Designing a minibinder against bacterioferritin

A methionine lies amid the helices of this site on bacterioferritin, an iron-storage protein from a Bacillota bacterium. Around it are hydrophobic side chains, several acidic ones and a nearby loop.

Target sequence: MQGDPRLIEALNALLADELAAINQYVVHAEMCEDWGYGKLHESFEKRAITEMRHAEELIGRILFLGGKPIVTKLTSIQIGDDVPKQLEFDRQAEERAIKAYNDAIALAAEVGDNATKDMLVEILKDEDQHMDELEELLEQIEHMTLPIFLTTQVG

Starting binder, 94 residues: MSRRRFSDPSSSELREALRSFLKAYVTSLLRQNGDDDVDVDDLVDLAFEKADESGASFETAFFVMFDAFPLAPLKGISFEEAIDALVALLRESR

Backbone model:
């Protein structure tokens, strides 16, 4: 099937974001594992797994629309050297993703590709949940202080 | 400090997600080049078997598999050559 070139370009931009997020979240997960914060490790790892599924869906849709997935162009990666920095960089990545997905959803609707729109809406729900989780952790650090927060993440 | 291996059971969920992703990704690269007759599942599973056998740390194997291995055809290297290079890189990182 031949999709709208603008939509294929937007899907490839989303793929670049997803590939960057996978790298960033896995690095943060491994840093937390090395530090002994098992709960944070699990949280970052599950999020990375979800982003890999998003990347698979994007690749499959681009191919269905007759496009070529671009996998050599990743967006910027930001690695935090401590837990609050990691959470804030990841929150910023999710914020950018939410905006990009909303823009692509609007474009999919404009070009009359409701199947792509529906797929992107389901992915956007995951990104909203990721944002909510990251904001909750950052608020917990604010409320209980970092040392106390980290005791809840050992394990 | 704890340093898990790529083959460790604690890595299995992320490792299987990576396997699924790589199958989709390698399939897309081969279609772009017109090489639709390659058994992608066997190719990716062989790469995973070699990574498991290498004894490499999770971090090293994950990023070699995620970031480097799929780009081998774009650099003029066959996937068979990429598997050999993967093994060499992973053994150096042990």
């Amino acid at each position: 099937m031949q999709g709208d070139p603008r939509l294929i370009e937007a899907l490839n931009a989303l793929l670049a974001d997803e590939l960057a997020a996978i790298n960033q979240y896995v690095v943060h997960a491994e840093m937390c594992e090395d530090w002994g914060y098992g709960k944070l490790h699990e949280s970052f790892e599950k999020r990375a797994i979800t982003e890999m599924r998003h990347a698979e869906e994007l690749i499959g849709r681009i191919l269905f629309l007759g496009g070529k997935p671009i996998v050599t162009k990743l967006t910027s990666i930001q690695i935090g050297d401590d837990v609050p920095k990691q959470l804030e960089f990841d929150r910023q990545a999710e914020e950018r993703a939410i905006k990009a997905y909303n823009d692509a959803i609007a474009l999919a609707a404009e070009v009359g590709d409701n199947a792509t729109k529906d797929m992107l809406v389901e992915i956007l729900k995951d990104e909203d949940q990721h944002m909510d989780e990251l904001e909750e952790l950052l608020e917990q650090i604010e409320h209980m202080t970092l040392p106390i927060f980290l005791t809840t993440q050992v394990g | 400090m704890s340093r898990r291996r790529f083959s460790d059971p604690s890595s299995s969920e992320l490792r299987e997600a990576l396997r699924s992703f790589l199958k989709a990704y390698v399939t897309s690269l081969l279609r772009q080049n017109g090489d639709d007759d390659v058994d992608v599942d066997d190719l990716v599973d062989l790469a995973f078997e070699k990574a498991d056998e290498s004894g490499a740390s999770f971090e090293t194997a994950f990023f070699v598999m995620f970031d480097a291995f799929p780009l081998a055809p774009l650099k003029g290297i066959s996937f068979e050559e990429a598997i050999d290079a993967l093994v060499a890189l992973l053994r150096e990182s042990r």

All structures and binding effects here are predictions, and nothing has been measured. At the start, the binder's first and third helices lie across target M52 and its neighbors, while its N-terminal loop reaches the acidic residues. Each mutant is compared with the parent sequence, the best design up to that point.

1. Q: What does R3->Y + R4->P + L14->Y + L74->N do to the starting binder?
A: Predicted binding is greatly reduced, and the model finds no reliable placement. Binder R4 had formed salt bridges with target E30 and E45, which proline cannot do. Binder L14 had rested against target V26, E45, I49 and M52, where tyrosine may be too bulky. The parent sequence stays.

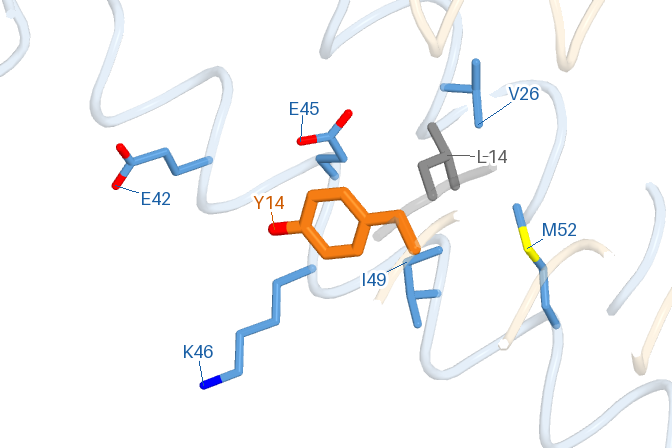
Binder L14->Y near target V26, E45, I49 and M52, with the old side chain gray, the new one orange and target residues blue. The close-ups each come from a single predicted structure, whose polar contacts are dashed; the text follows the consensus of the predictions, so the two can differ.

2. Q: How does S11->Y + L14->E + Q32->E + S57->T fare?
A: Predicted affinity increases, and the binder shifts position. Its Y11 hydrogen-bonds to target E45, where serine had no stable contact. Binder E32 leaves target K68 and P69 to hydrogen-bond with T72 and the V71 backbone. Binder E14 keeps only target I49, but L18 now reaches target M52; T57 contributes little contact. The new polar anchors may explain the gain. All four mutations enter the parent sequence.

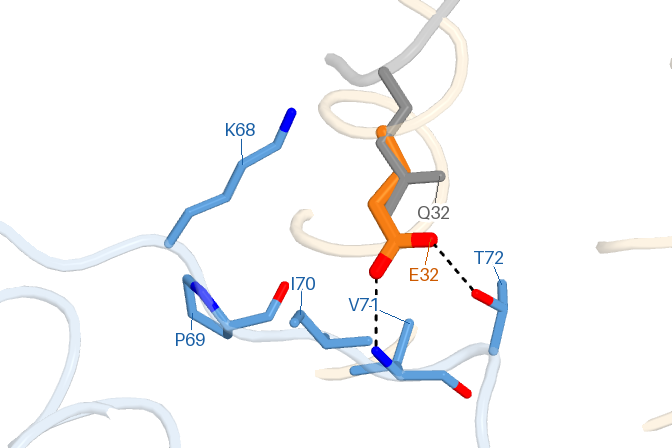
Binder Q32->E beside target K68, P69, V71 and T72, with the old binder laid onto the new pose.

3. Q: What follows from F62->Y + F63->L?
A: The pair is predicted to improve binding. Binder Y62 keeps the ring's contacts with target I22, N23, V26 and M52 and adds a hydrogen bond to N23, plausibly through its hydroxyl. The smaller L63 still covers target V26 and V27, and binder T60 gains a hydrogen bond to target E30. Adding polar bonds while preserving the packing probably helps. Both mutations are kept.

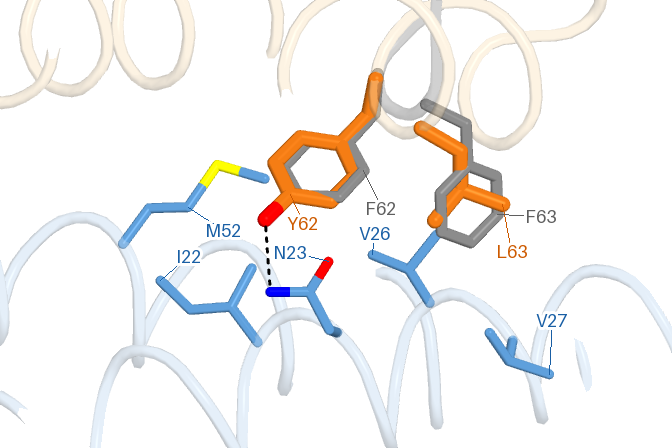
Binder F62->Y + F63->L against target I22, N23, V26, V27 and M52.

4. Q: What is the effect of A24->I + Y25->F + E59->K + F66->R?
A: Predicted affinity decreases sharply. Binder K59 makes salt bridges with target E30 and E33, but loses glutamate's hydrogen bond to H41 and its packing on V26, A29 and E45. Binder R66 hydrogen-bonds to target N23 but gives up L74. Binder I24 adds target E56, and F25 still meets V71. The lost contacts may outweigh the better charge match, and the mutant is dropped.

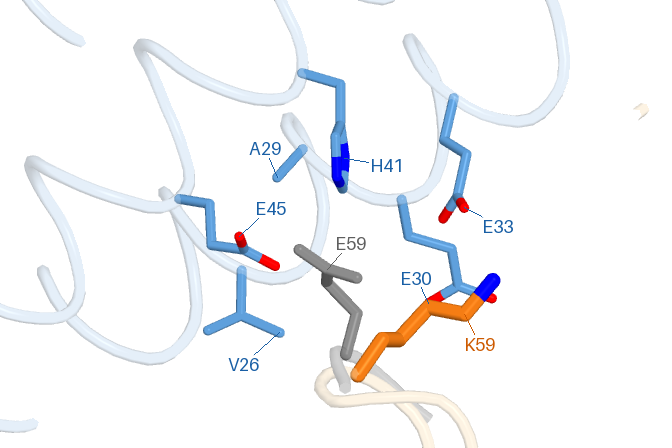
Binder E59->K among target V26, E30, E33, H41 and E45.

5. Q: And E32->Q + F58->S?
A: This mutant is much less likely to bind, by the model. Binder Q32 keeps the bond to the target's V71 backbone but loses T72, touching K68 instead. Binder S58 trades aromatic packing on target I49 for a hydrogen bond to E45. Either loss could be responsible, and neither mutation is retained.

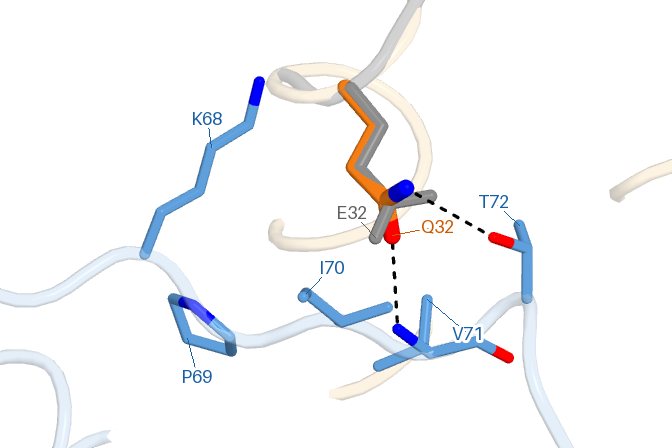
Binder E32->Q beside target K68, V71 and T72.

6. Q: How does R3->Y + L29->M + E32->D + E59->L compare?
A: Predicted binding falls steeply. Binder Y3 loses the salt bridge to target D34, and L59 cannot hydrogen-bond to target H41. Binder D32 pairs with target K68 instead of V71 and T72, perhaps because it is shorter; M29 still touches V71. Again, removing an acid from the target's acidic patch brings no net benefit. The parent sequence stands.

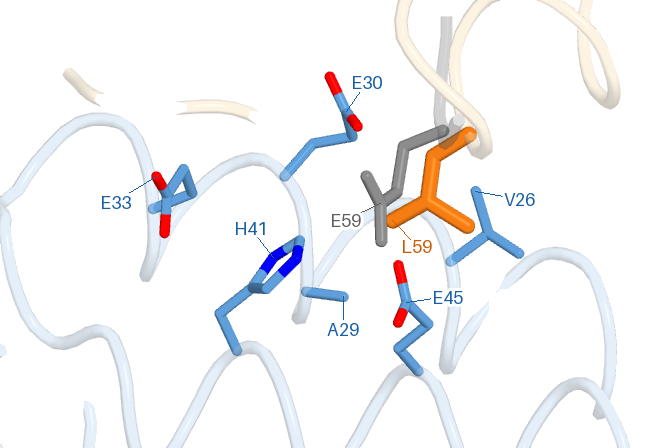
Binder E59->L near target V26, E30, H41 and E45.

7. Q: What comes of E14->K + Y25->F + T60->S + A85->R?
A: Predicted binding is essentially unchanged. Binder K14 stays on target I49 and adds a salt bridge to E45. Binder F25 and S60 preserve their contacts with target V71 and E30, respectively, while R85 makes no lasting contact. The tyrosine hydroxyl and threonine methyl therefore seem dispensable. Nothing is carried forward.

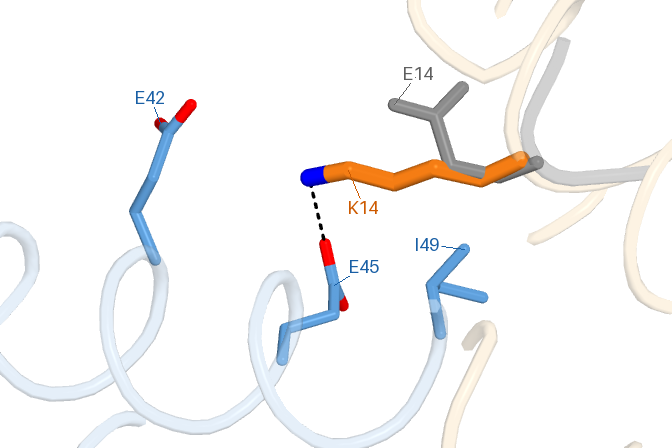
Binder E14->K near target E42, E45 and I49.

8. Q: What happens with E13->Q + E14->T?
A: The pair is predicted to impair binding severely. Binder Q13 only grazes the target. T14 keeps target I49 and hydrogen-bonds to E45, while binder R4 and Y11 lose their bonds to E45 and turn to target E33 and E30. This rearrangement may be costly, as may threonine's poor fit to a helix. Both mutations are discarded.

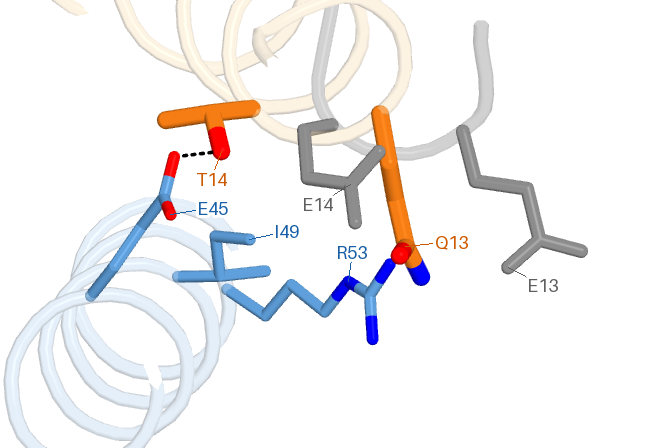
Binder E13->Q + E14->T facing target E45, I49 and R53.

9. Q: What does E14->V + S20->N + Y25->P + E32->I produce?
A: Predicted binding is greatly reduced, with no dependable model of the complex. Proline probably disrupts the binder's first helix where Y25 met target V71. Isoleucine cannot make binder E32's side-chain hydrogen bonds, and the bond from binder S20 to target E56 is also at risk. The parent sequence is retained.

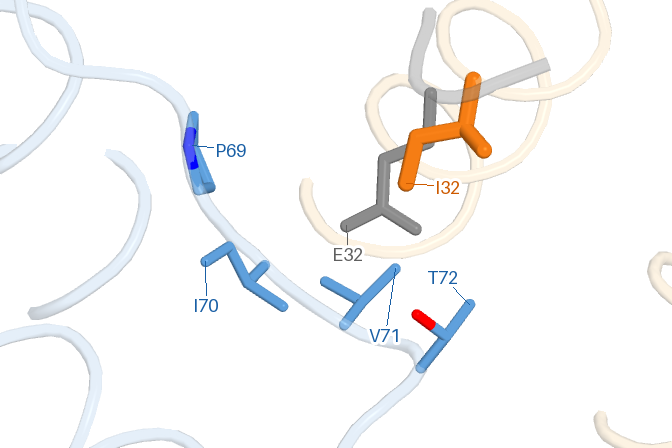
Binder E32->I, laid onto the parent sequence's pose, beside target P69, I70, V71 and T72.

10. Q: Where does R3->K + A17->D + R31->L + R94->Q lead?
A: Predicted binding is improved. Binder A17 only brushed target I49 and R53, whereas D17 packs against both and forms a salt bridge with R53. Binder K3 keeps the bridge to target D34 and now packs against it too. Binder L31 makes only glancing contact, and Q94 nothing steady. The new charge pair is a plausible cause, though it is not tested alone. All four join the parent sequence.

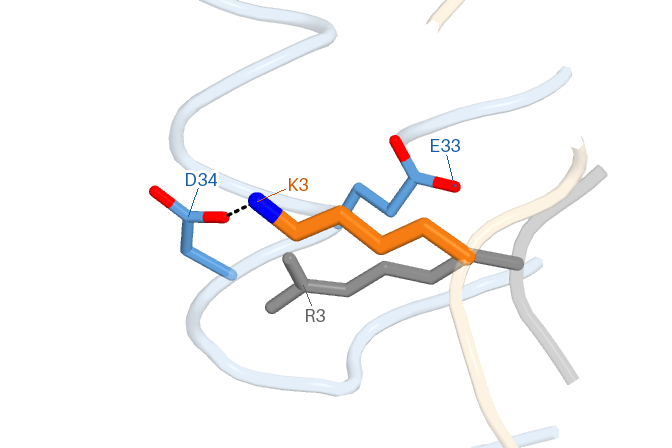
Binder R3->K beside target E33 and D34.

11. Q: What about V26->L + S28->A?
A: Predicted affinity stays about level. Binder position 26 has no regular target contact with either side chain. Binder A28 sits against target P69 and V71 just as serine did, suggesting that this spot does not need a hydroxyl. The parent sequence remains.

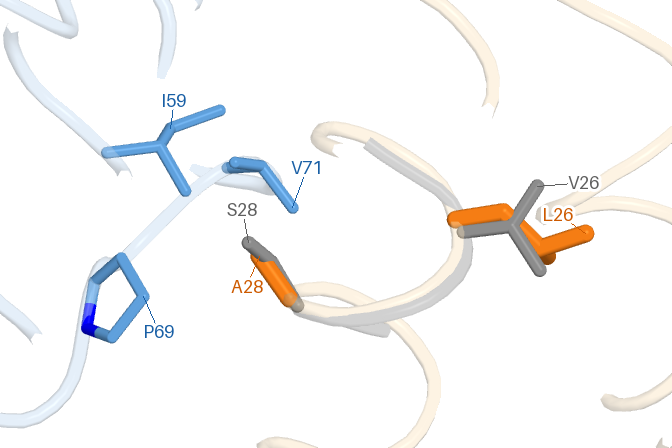
Binder V26->L + S28->A with target I59, P69 and V71.

12. Q: How does D17->S + F21->R + Y25->V + F66->N perform?
A: The mutant is far less likely to bind, by the model, which cannot place it with confidence. Binder F21 had nestled among target L19, I22, M52 and A55, a hydrophobic patch probably hostile to arginine. The charge that paired with target R53 also goes, as do the rings against target V71 and L74. None of this is kept.

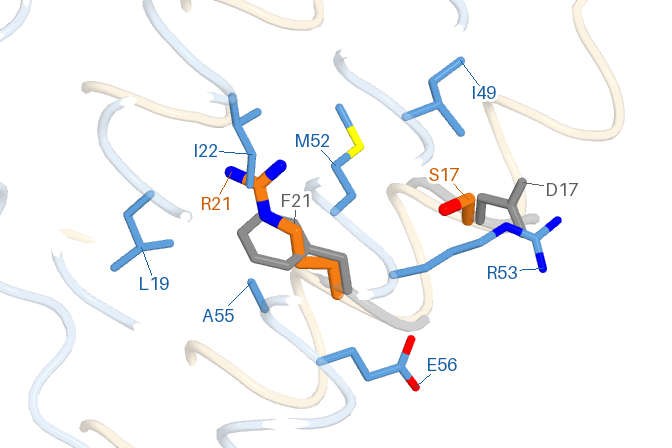
Binder D17->S + F21->R, laid onto the parent sequence's pose, near target L19, I22, M52, R53 and A55.

13. Q: What results from S7->T + L43->I?
A: Predicted binding is about the same. Neither binder position, one in the N-terminal loop and one in the second helix, holds a contact with the target before or after. These conservative changes are not adopted.

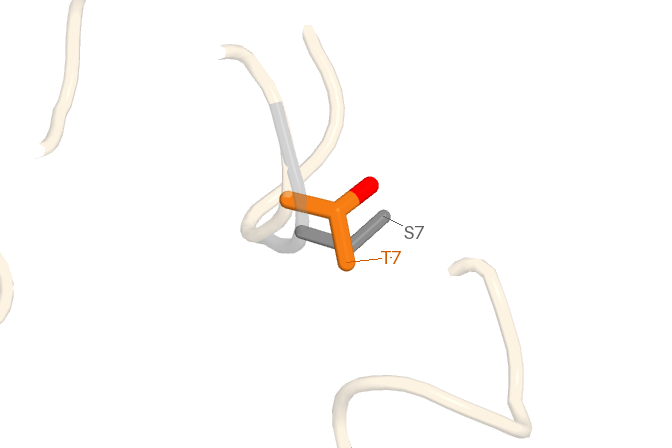
Binder S7->T, with no target residue close enough to be drawn.

14. Q: What is the outcome of E14->D + T60->S?
A: Predicted affinity hardly moves. Binder D14 still touches target I49, although its charge lies near target E45, and S60 keeps the hydrogen bond to target E30. Since lysine is also tolerated at binder position 14, charge there appears to matter little. The parent sequence holds.

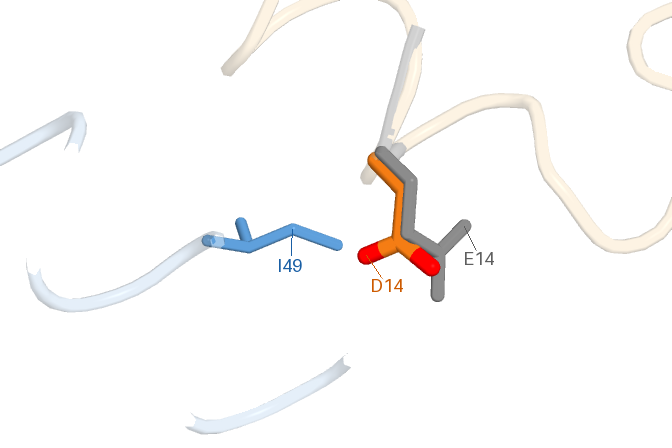
Binder E14->D next to target I49.

15. Q: How does E14->D + D17->V + L18->K + Y62->L turn out?
A: Predicted affinity decreases greatly. Binder L62 keeps only target M52, losing I22, V26 and N23. V17 cannot form the salt bridge to target R53, and K18 puts a charge against the hydrophobic target I49 and M52. Binder K3 also loses target E33 and D34. D14 is tolerated in the previous mutant, so the other three are likelier causes. All are set aside.

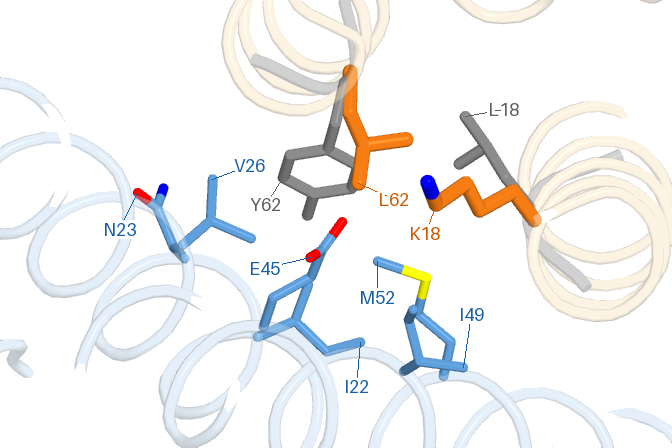
Binder L18->K + Y62->L near target I22, N23, V26, I49 and M52.

16. Q: What does the model make of K3->E + F21->I + E32->T + F66->L?
A: Predicted binding drops heavily, and no trustworthy pose emerges. Binder E3 would face like charges at target E33 and D34, and T32 may be too short to reach target T72. Binder positions 21 and 66 stay hydrophobic but lose their rings, which may leave gaps. The parent sequence stays.

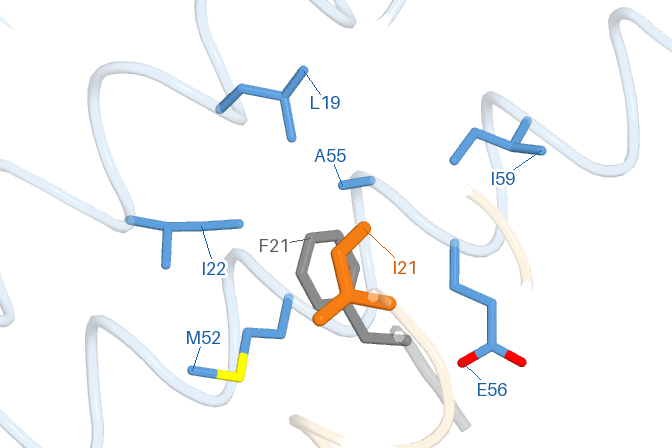
Binder F21->I, laid onto the parent sequence's pose, among target L19, I22, M52 and A55.

17. Q: What is the result of E14->I + S28->G + E59->A + Y62->W?
A: These mutations are predicted to impair binding strongly. Binder W62 still covers target I22, V26 and M52 but loses N23. A59 retains only target E30, giving up the H41 bond, and G28 largely loses touch with target P69 and V71. I14 stays on target I49. The damage may be spread across several sites, and the mutant is dropped.

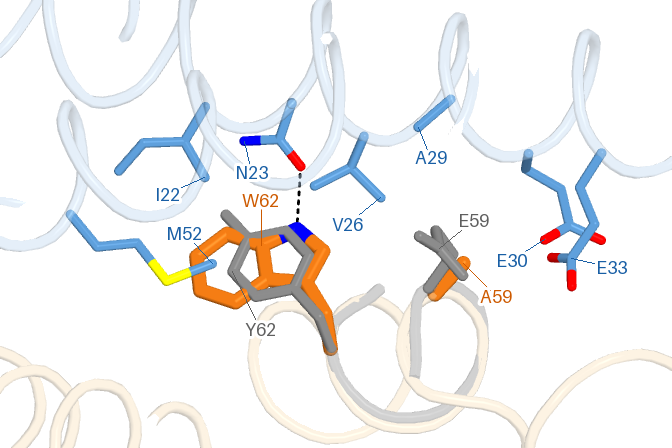
Binder E59->A + Y62->W near target I22, N23, V26, E30 and M52.

18. Q: What follows from F21->V + A24->V + Y25->H + E59->K?
A: Predicted binding is greatly reduced, and the binder's position becomes uncertain. Valine probably underfills the space that binder F21 occupied beside target L19 and M52. Binder V24 and H25 alter the surface that met target I59 and V71, and K59 again replaces the partner of target H41. The parent sequence is kept.

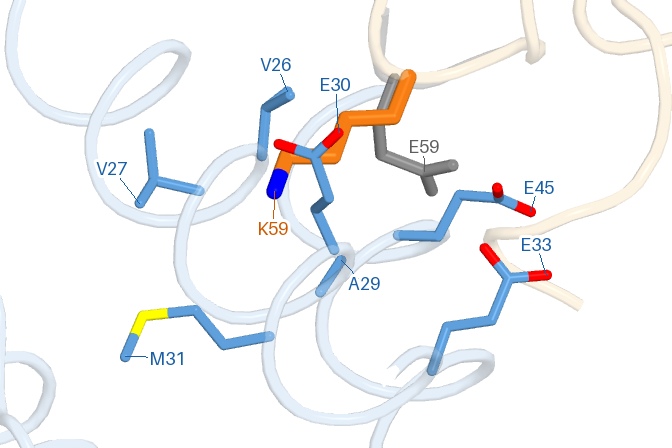
Binder E59->K, laid onto the parent sequence's pose, near target V26, A29, E30, E33 and E45.

The best design is mutant 10, which also carries the mutations of mutants 2 and 3. Its predicted binding is far better than the starting binder's, and its interface is modelled with confidence.

Final sequence: MSKRRFSDPSYSEEREDLRSFLKAYVTSLLLENGDDDVDVDDLVDLAFEKADESGATFETAYLVMFDAFPLAPLKGISFEEAIDALVALLRESQ

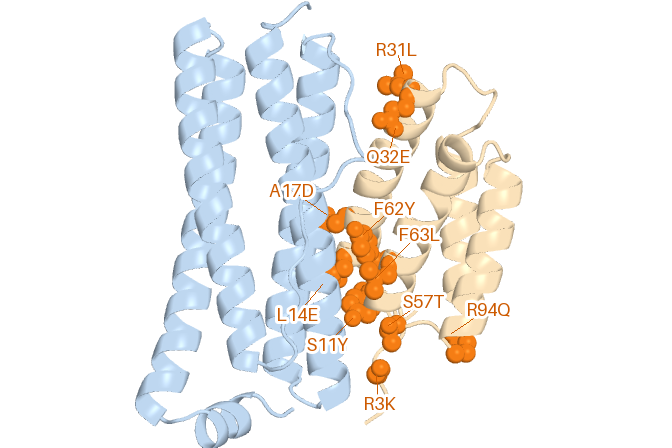
The final complex, with the target pale blue, the binder pale orange and side chains that differ from the start as orange spheres.

What does this target want from a binder? Because mutations come in groups, individual roles remain inferences. At the center, the predictions favor binder F21 on target L19, I22, M52 and A55, and Y62 both packing near M52 and hydrogen-bonding to N23. Hydrophobic binder residues surround them: L18 on target M52, F58 on I49, L63 on V26 and V27, F66 on L74, and tyrosine or phenylalanine at 25 on V71.

At the edges, they favor well-placed polar partners: binder K3 for target D34, R4 and Y11 for E45, D17 for R53, S20 for E56, E32 for T72, E59 for H41, and threonine or serine at 60 for E30. Binder position 28 accepts serine or alanine, and position 14 accepts glutamate, aspartate or lysine.

The predictions argue against shrinking the central rings, putting charges on the hydrophobic patch or placing proline in the first helix. They also caution against designing by charge alone: every mutant that replaces binder E59 has much weaker predicted binding, even though that glutamate sits among the target's own acids.